Designing a minibinder for a Komagataeibacter (2Fe-2S)-binding protein

The target is a (2Fe-2S)-binding protein from Komagataeibacter, possibly a single domain of it: MEDGMRRDMTATMEVNGRACPVAPLSPTLGAAPTLLDVLREQVGDMSVKPGCRVGRCGGCMVLLDGQAINACLLPAYRAAGRSVITAAGIEMLPEGAIVREELVQGNAFQCGYCAPGFVIAITALMRETGGHVGRAQIRAAMSGNLCRCTGYASIERAVLRIARRVAAIPAGG

The starting binder is: PSEEQRLQRSAVATYAELEREFERTGASEEEKREAIRRAVREAARSPDYVELIVYNAAYNLGFNFRELLAEAQ

A model of the two together, with the target as the first chain:
């Protein structure tokens, strides 16, 4: 498998604005690690949470070139030349700062484990819509994120507050 | 949507189709494993599909993703 197994020691991605190699630097990562594995084990970003590893739970979500994806479903080499923003760096984006404030600092979650994935999903939604969302769109955006410890009504109320604040960001940006 | 979002949606959809097929045929665990091994070997000749098959195999049968990808090499 030439493309999937190519080792390119010069290929990098940006993780929260910092250049990071995509190639595994440790034998424990194996020849073709996922982005989840590289982010946690090589970059040290623990805001990217392992969970189901099949795209069901959303705990591993990141922004890849501004789009929400599951890091557990992406071979790390496909991030080469691309920009990754994790929940740890989400405040680099104006929408992300608002999302983090309202969801995390506003205690929208009872346990903190699922929060990073929701931060990513909701930030992506805000960037796509400019905050012009209804409850159905909010629920659809969260359909890839599982949290059993927190009621979705609490999260939904926080997202509606976020949407109003994002819509207030000047359009000339 | 990005290419990655399309690939991830496709992987999830492929899993759903395989699951329906296994339920319809009553495939044993070993039959499922062998079908997935064949699919992984075929995907290894076409890098564009490796993610679809390997990710679904890891989810469906509890295979380690890294081990399956290494076997496909």

All structures and binding effects here are model predictions, and experiments might show something different.

Problem. What happens when binder glutamate 4 changes to leucine and valine 12 to glutamine, both in helix 1?

Solution. The candidate ranks lower than the starting design. Neither has a reliable position on the target, so there are no contacts to explain the difference.

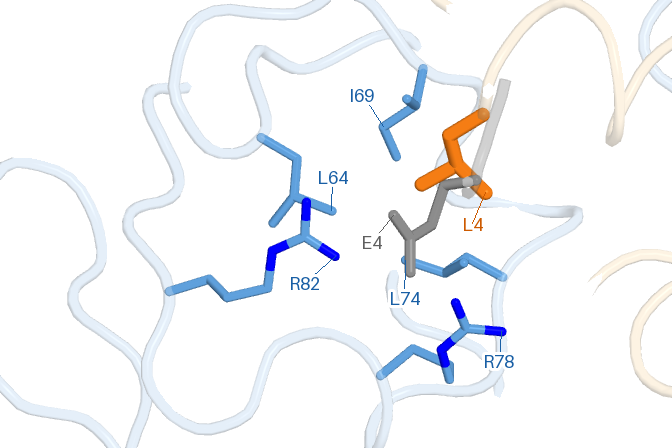
Glutamate 4 to leucine near target Ile69 and Leu74, with the old side chain gray, the new one orange and target residues blue. Here and below, any dashes link polar atoms that lie close in one sampled model; the description keeps to bonds found in a majority of the models.

Problem. What if glutamate 4 to leucine is paired instead with arginine 66 to asparagine, in helix 4?

Solution. This is also a poorer predicted binder. The pair trades two charged side chains for neutral ones, but the binding geometry remains uncertain.

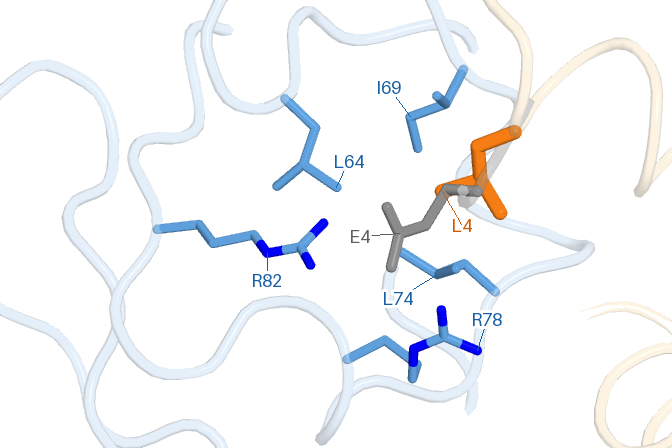
Glutamate 4 to leucine, with target Leu64, Ile69 and Leu74.

Problem. How does glutamine 8 to isoleucine, in helix 1, fare alone?

Solution. It is a predicted loss. One added hydrophobic side chain is not enough to settle the binder on a site.

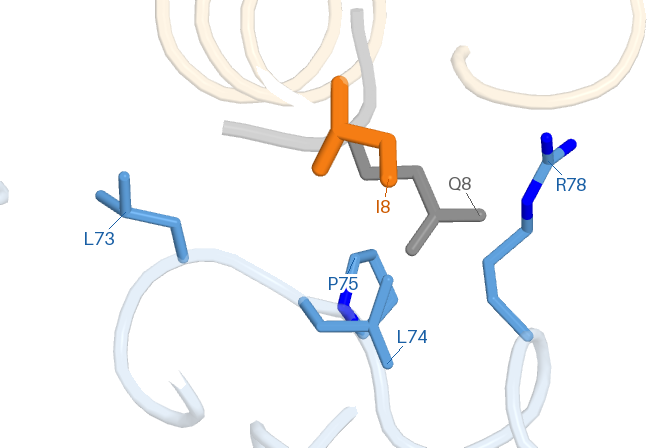
Glutamine 8 to isoleucine in superimposed designs, with target Leu73 and Leu74.

Problem. What comes of tyrosine 59 to asparagine, in helix 3, with arginine 66 to glutamate?

Solution. The ranking is essentially unchanged. With no dependable placement, even removing a ring and reversing a charge tell us little. The starting binder remains the best design so far.

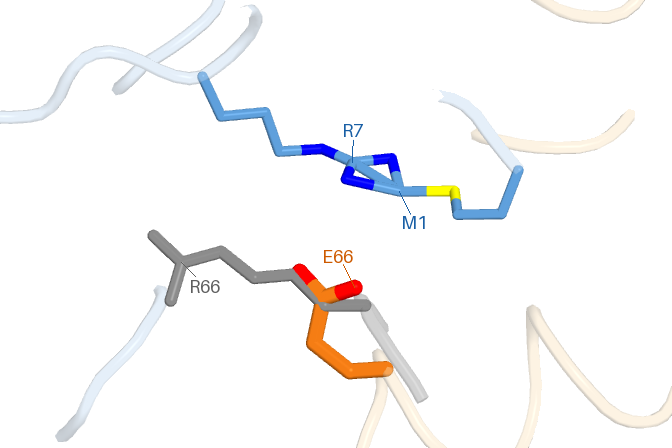
Arginine 66 to glutamate in superimposed designs, with target Met1 and Arg7.

Problem. Suppose we combine glutamate 4 to leucine, glutamine 8 to isoleucine and, in helix 3, tyrosine 49 to glutamate. What follows?

Solution. The modelled interface improves greatly, and all three mutations are carried forward. The binder now has a defined position, with its Leu4 against target Leu74 and its Ile8 against target Leu73 and Leu74. One helical turn apart, the two side chains plausibly form a shared hydrophobic surface that suits these leucines better than glutamate and glutamine would. Binder Glu49 makes no lasting contact, yet it could matter indirectly. Since Ile8 alone was not enough, the credit belongs to the combination.

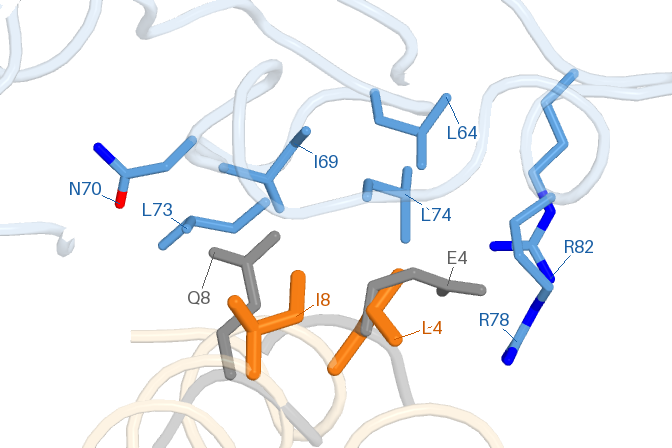
Glutamate 4 to leucine and glutamine 8 to isoleucine, with target Ile69, Leu73 and Leu74.

Problem. On this design, what do arginine 9 to methionine in helix 1, and leucine 52 to histidine and tyrosine 55 to arginine in helix 3, do together?

Solution. They are predicted to destabilize the complex severely, and the binder's placement becomes uncertain. In the best design so far, Arg9 only grazes target Ser143 and Gly144, and Leu52 lightly brushes target Leu74 and Pro75. Binder Tyr55 does more, resting against target Ala32, Thr34 and Pro75 while hydrogen bonding to the backbone from Ala32 to Thr34. Replacing its ring and hydroxyl with a flexible, charged chain is the likeliest cause, though the mutations are not separated.

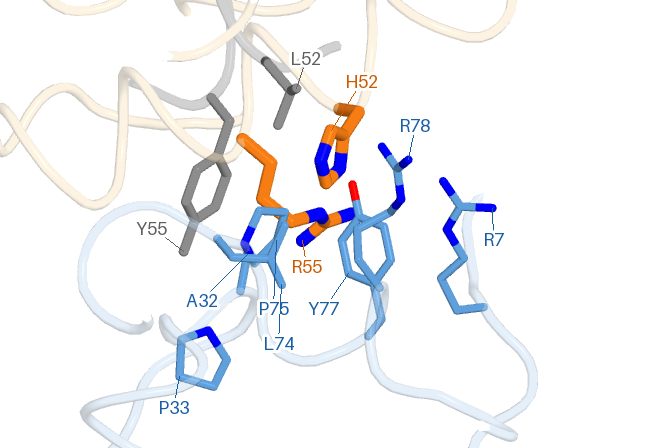
Tyrosine 55 to arginine and leucine 52 to histidine in superimposed designs, with target Ala32, Pro33, Leu74 and Pro75.

Problem. What is the effect of glutamine 5 to histidine, in helix 1?

Solution. The candidate ranks lower. Binder Gln5 lies against target Ile69 and hydrogen bonds to both the backbone and side chain of Asn70. Histidine keeps the Ile69 contact but bonds instead to target Gln67 and the Ala68 backbone. Other contacts shift too: binder Tyr15 replaces Val12 against target Val54, and binder Phe65 leaves target Tyr77. The new bonds apparently do not make up for losing the amide's pairing with Asn70.

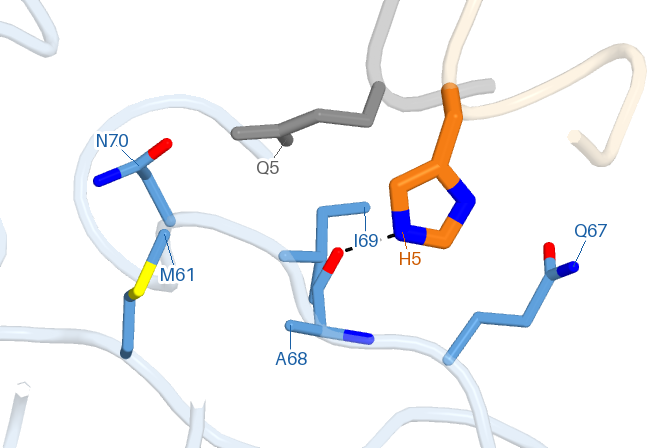
Glutamine 5 to histidine, with target Gln67, Ala68, Ile69 and Asn70.

Problem. How about isoleucine 8 to phenylalanine, with alanine 43 to lysine in helix 2 and arginine 45 to lysine in the following loop?

Solution. The predicted loss is large, and no trustworthy arrangement remains. Binder Ala43 and Arg45 have no regular partners on the target, so suspicion falls on position 8, where a rigid ring may be too bulky to fit against target Leu73 and Leu74. The lysines could also contribute.

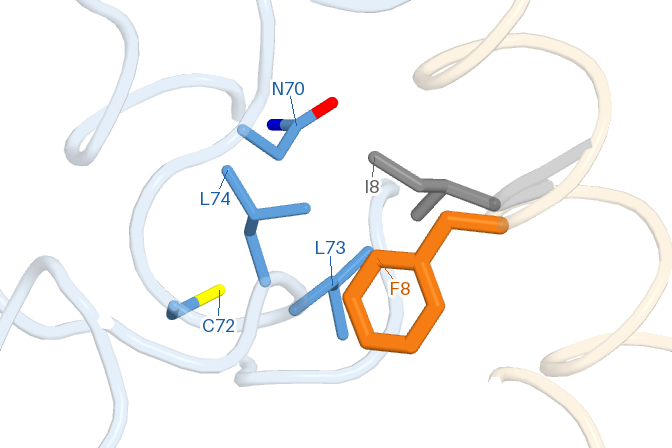
Isoleucine 8 to phenylalanine in superimposed designs, with target Asn70, Leu73 and Leu74.

Problem. What results from glutamine 5 to phenylalanine, plus aspartate 48 to glutamate and glutamate 51 to valine in helix 3?

Solution. The modelled interface deteriorates sharply and loses its definition. Binder Asp48 and Glu51 both form salt bridges with target Arg78, and Glu51 also lies along target Tyr77 and hydrogen bonds to it. Glutamate at 48 keeps the charge with a longer reach, but valine at 51 offers neither charge nor hydrogen bonding, and the ring at 5 cannot hydrogen bond to target Asn70. Any of these may be responsible.

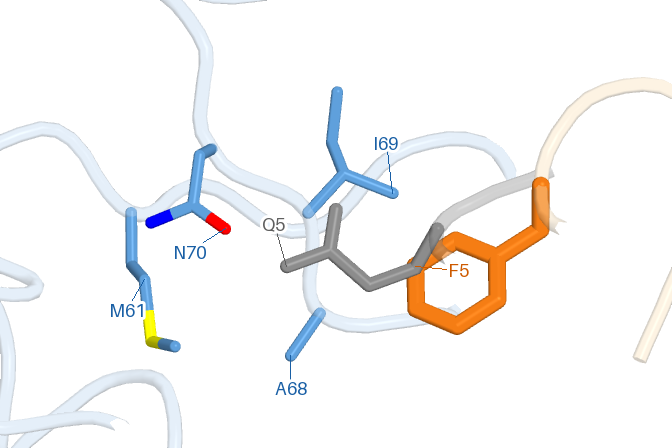
Glutamine 5 to phenylalanine, with target Met61, Ile69 and Asn70.

Problem. Where does asparagine 56 to valine, in helix 3, rank?

Solution. It ranks lower. Binder Asn56 only just reaches target Leu73, and valine makes no consistent contact. So small a change explains little, though valine lacks a polar tip and is generally less comfortable in a helix than longer, unbranched residues.

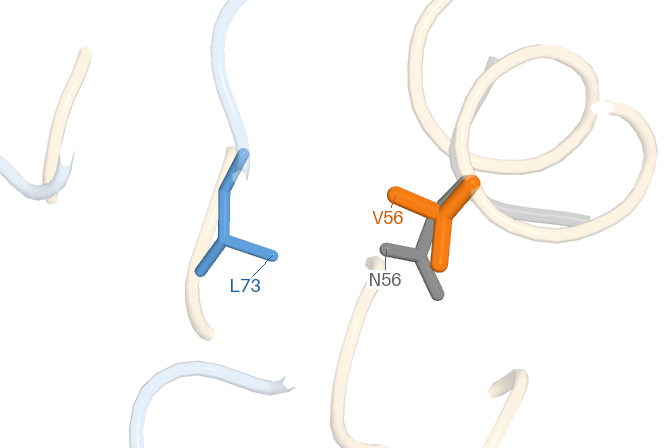
Asparagine 56 to valine, with target Leu73.

Problem. What happens with glutamine 5 to glutamate, leucine 52 to phenylalanine and, in helix 4, phenylalanine 65 to asparagine?

Solution. This is a far poorer predicted binder, with no settled position. Glutamate has the shape of binder Gln5 but cannot donate a hydrogen bond to target Asn70. A ring at 52 may crowd target Leu74 and Pro75, while asparagine removes the ring that binder Phe65 sets against target Tyr77. We cannot apportion the blame.

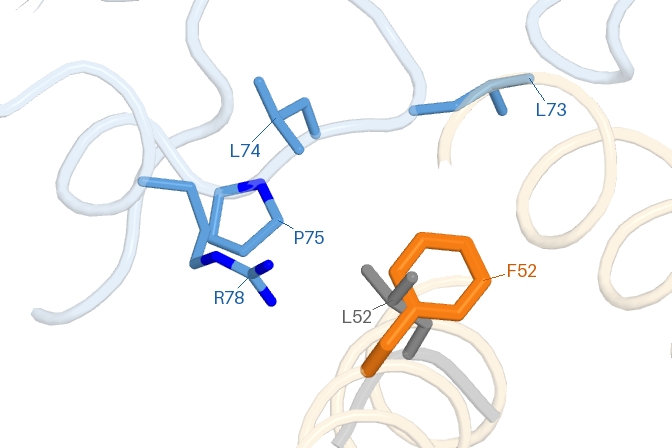
Leucine 52 to phenylalanine in superimposed designs, with target Leu74 and Pro75.

Problem. What do we get from serine 2 to alanine, near the binder's N-terminus, with glutamate 51 to lysine and tyrosine 55 to arginine?

Solution. We get a steep predicted loss and an uncertain placement. Binder Ser2 touches target Gln67, but the other mutations look more disruptive. Lysine at 51 would face target Arg78 with a like charge, and arginine again removes the tyrosine that bonds to the target's Ala32 to Thr34 loop.

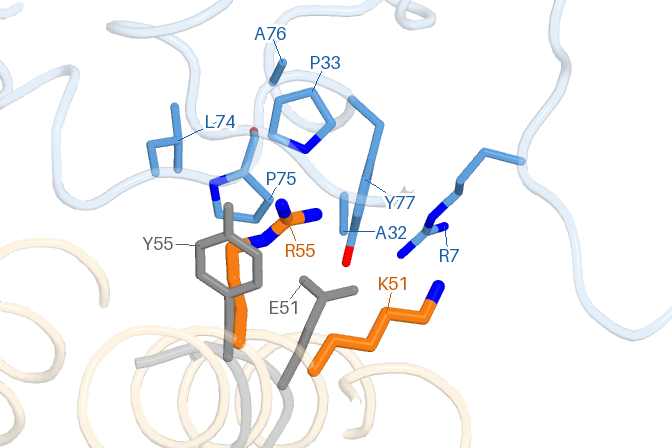
Tyrosine 55 to arginine and glutamate 51 to lysine in superimposed designs, with target Ala32, Pro33, Pro75 and Tyr77.

Problem. How does leucine 4 to phenylalanine perform alone?

Solution. It is predicted to destabilize the complex greatly. Binder Leu4 sits against target Leu74, whereas with phenylalanine the binder cannot be placed reliably. Both residues are hydrophobic, so size and shape probably decide the matter.

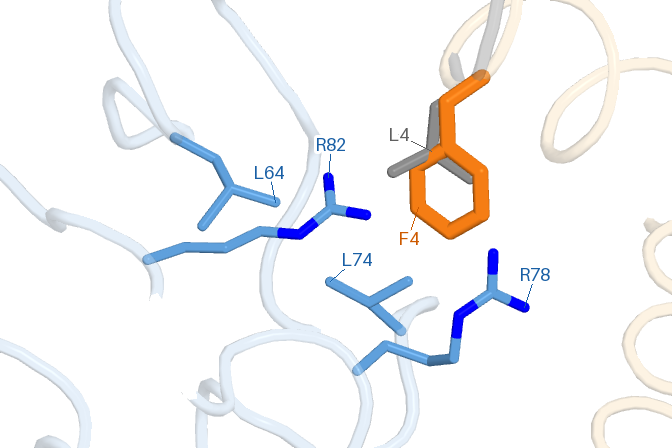
Leucine 4 to phenylalanine in superimposed designs, with target Leu64, Leu74 and Arg78.

Problem. What about glutamate 51 to aspartate with leucine 52 to isoleucine?

Solution. The candidate ranks far lower, and its binding geometry is unresolved. Both mutations preserve chemical character but alter shape. The shorter aspartate may not reach target Tyr77 and Arg78, and isoleucine, branching nearer the backbone, may sit poorly beside target Leu74 and Pro75.

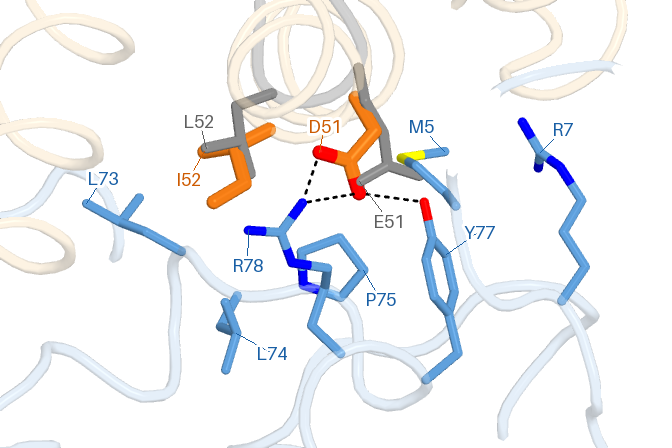
Glutamate 51 to aspartate and leucine 52 to isoleucine, with target Leu74, Pro75, Tyr77 and Arg78.

Problem. What does valine 12 to glutamine do by itself in the best design so far?

Solution. It gives a large predicted gain and is kept. Binder Gln12 meets target Val54 and Leu73, just as valine does. Elsewhere, binder Leu52 settles against target Pro75, binder Phe65 meets target Leu25, and binder Tyr59 trades a hydrogen bond to target Arg53 for contact with Ala31. The longer side chain may let the binder seat itself better, but the contacts do not fully explain the gain. This mutation was also in the first candidate, which ranked lower, so its value seems to depend on the surrounding sequence.

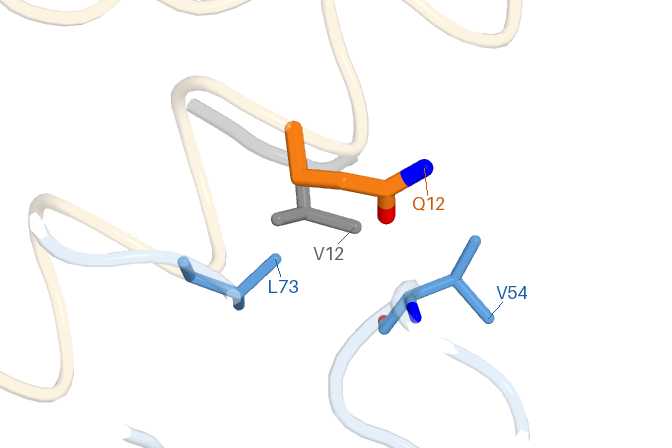
Valine 12 to glutamine, with target Val54 and Leu73.

Problem. Building on that, what comes of asparagine 56 to glutamine with arginine 66 to asparagine?

Solution. The result is a better predicted binder, and both mutations stay. Binder Asn56 has no stable contact by now, whereas the longer Gln56 hydrogen bonds to the backbone of target Leu73, which the valine side chain could not do. Binder Arg66 touches target Leu25 but lies close to the like charge of target Arg7, and asparagine engages neither. Binder Tyr59 also leaves target Ala31, and binder Phe65 leaves target Leu25 and Gly30. The new bond, relief of repulsion, or both may outweigh those losses. Earlier candidates that removed Arg66 gained nothing, but they had no defined interface.

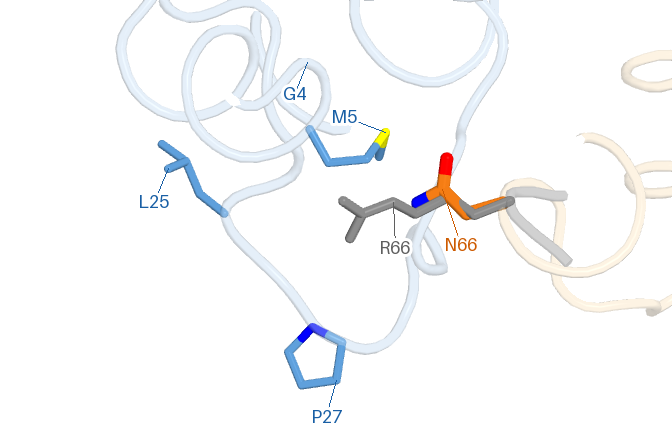
Arginine 66 to asparagine, with target Met5, Leu25 and Pro27.

Problem. What is the effect of arginine 9 to tyrosine with glutamate 51 to asparagine?

Solution. The modelled interface deteriorates markedly. Binder Arg9 only skims target Gly55, Asn70 and Leu73, while tyrosine rests against Gly55 and Leu73 and hydrogen bonds to Asn70, although binder Ile8 loses touch with Asn70. Binder Asn51 hydrogen bonds to target Tyr77 and Arg78 but gives up the salt bridge and the close fit along Tyr77. Those losses may outweigh the new contacts, though tyrosine could carry its own cost.

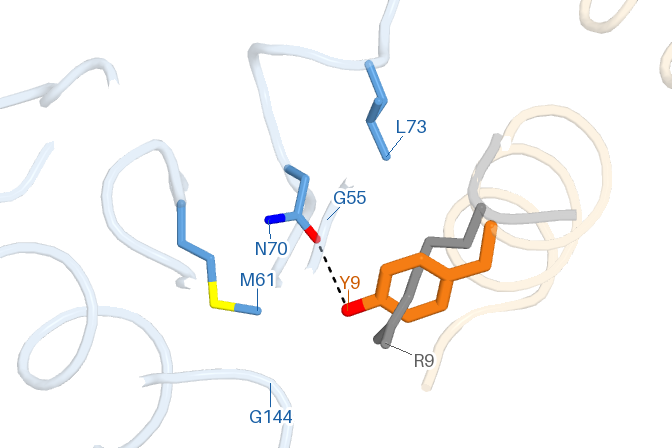
Arginine 9 to tyrosine, with target Gly55, Asn70 and Leu73.

The best design overall carries Leu4, Ile8, Gln12, Glu49, Gln56 and Asn66, and ranks far above the start, with a confidently predicted interface: PSELQRLIRSAQATYAELEREFERTGASEEEKREAIRRAVREAARSPDEVELIVYQAAYNLGFNFNELLAEAQ

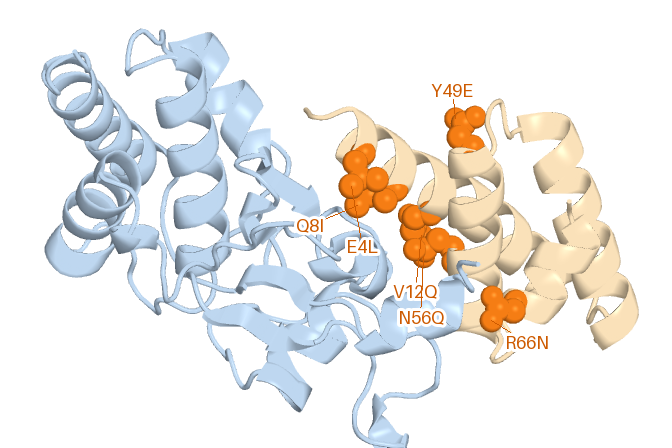
The final complex, with the target pale blue, the binder pale orange and the side chains that differ from the start as orange spheres.

What does this target want from a binder? In helix 1, the predictions favor leucine at 4 and isoleucine at 8, together covering target Ile69, Leu73 and Leu74. They favor glutamine at 5 for hydrogen bonding to target Asn70 and, once that interface exists, glutamine at 12 against target Val54 and Leu73.

In helix 3, they favor acidic side chains at 48 and 51 facing target Arg78, with glutamate at 51 also reaching Tyr77. Leucine at 52 and tyrosine at 55 cover target Pro75, while Tyr55 and Gln56 bond to the target backbone. In the best design, binder Tyr59 also meets target Thr34 and hydrogen bonds to Asp37, binder Phe65 lies against target Tyr77, and position 66, no longer positive, avoids a like charge near target Arg7.

The predictions disfavor phenylalanine at 4, histidine at 5 and valine at 56, each tested alone. With less certainty, since they came in combinations, they also disfavor a ring at 8, arginine at 55, replacing leucine at 52, and shortening, neutralizing or reversing the charge of Glu51.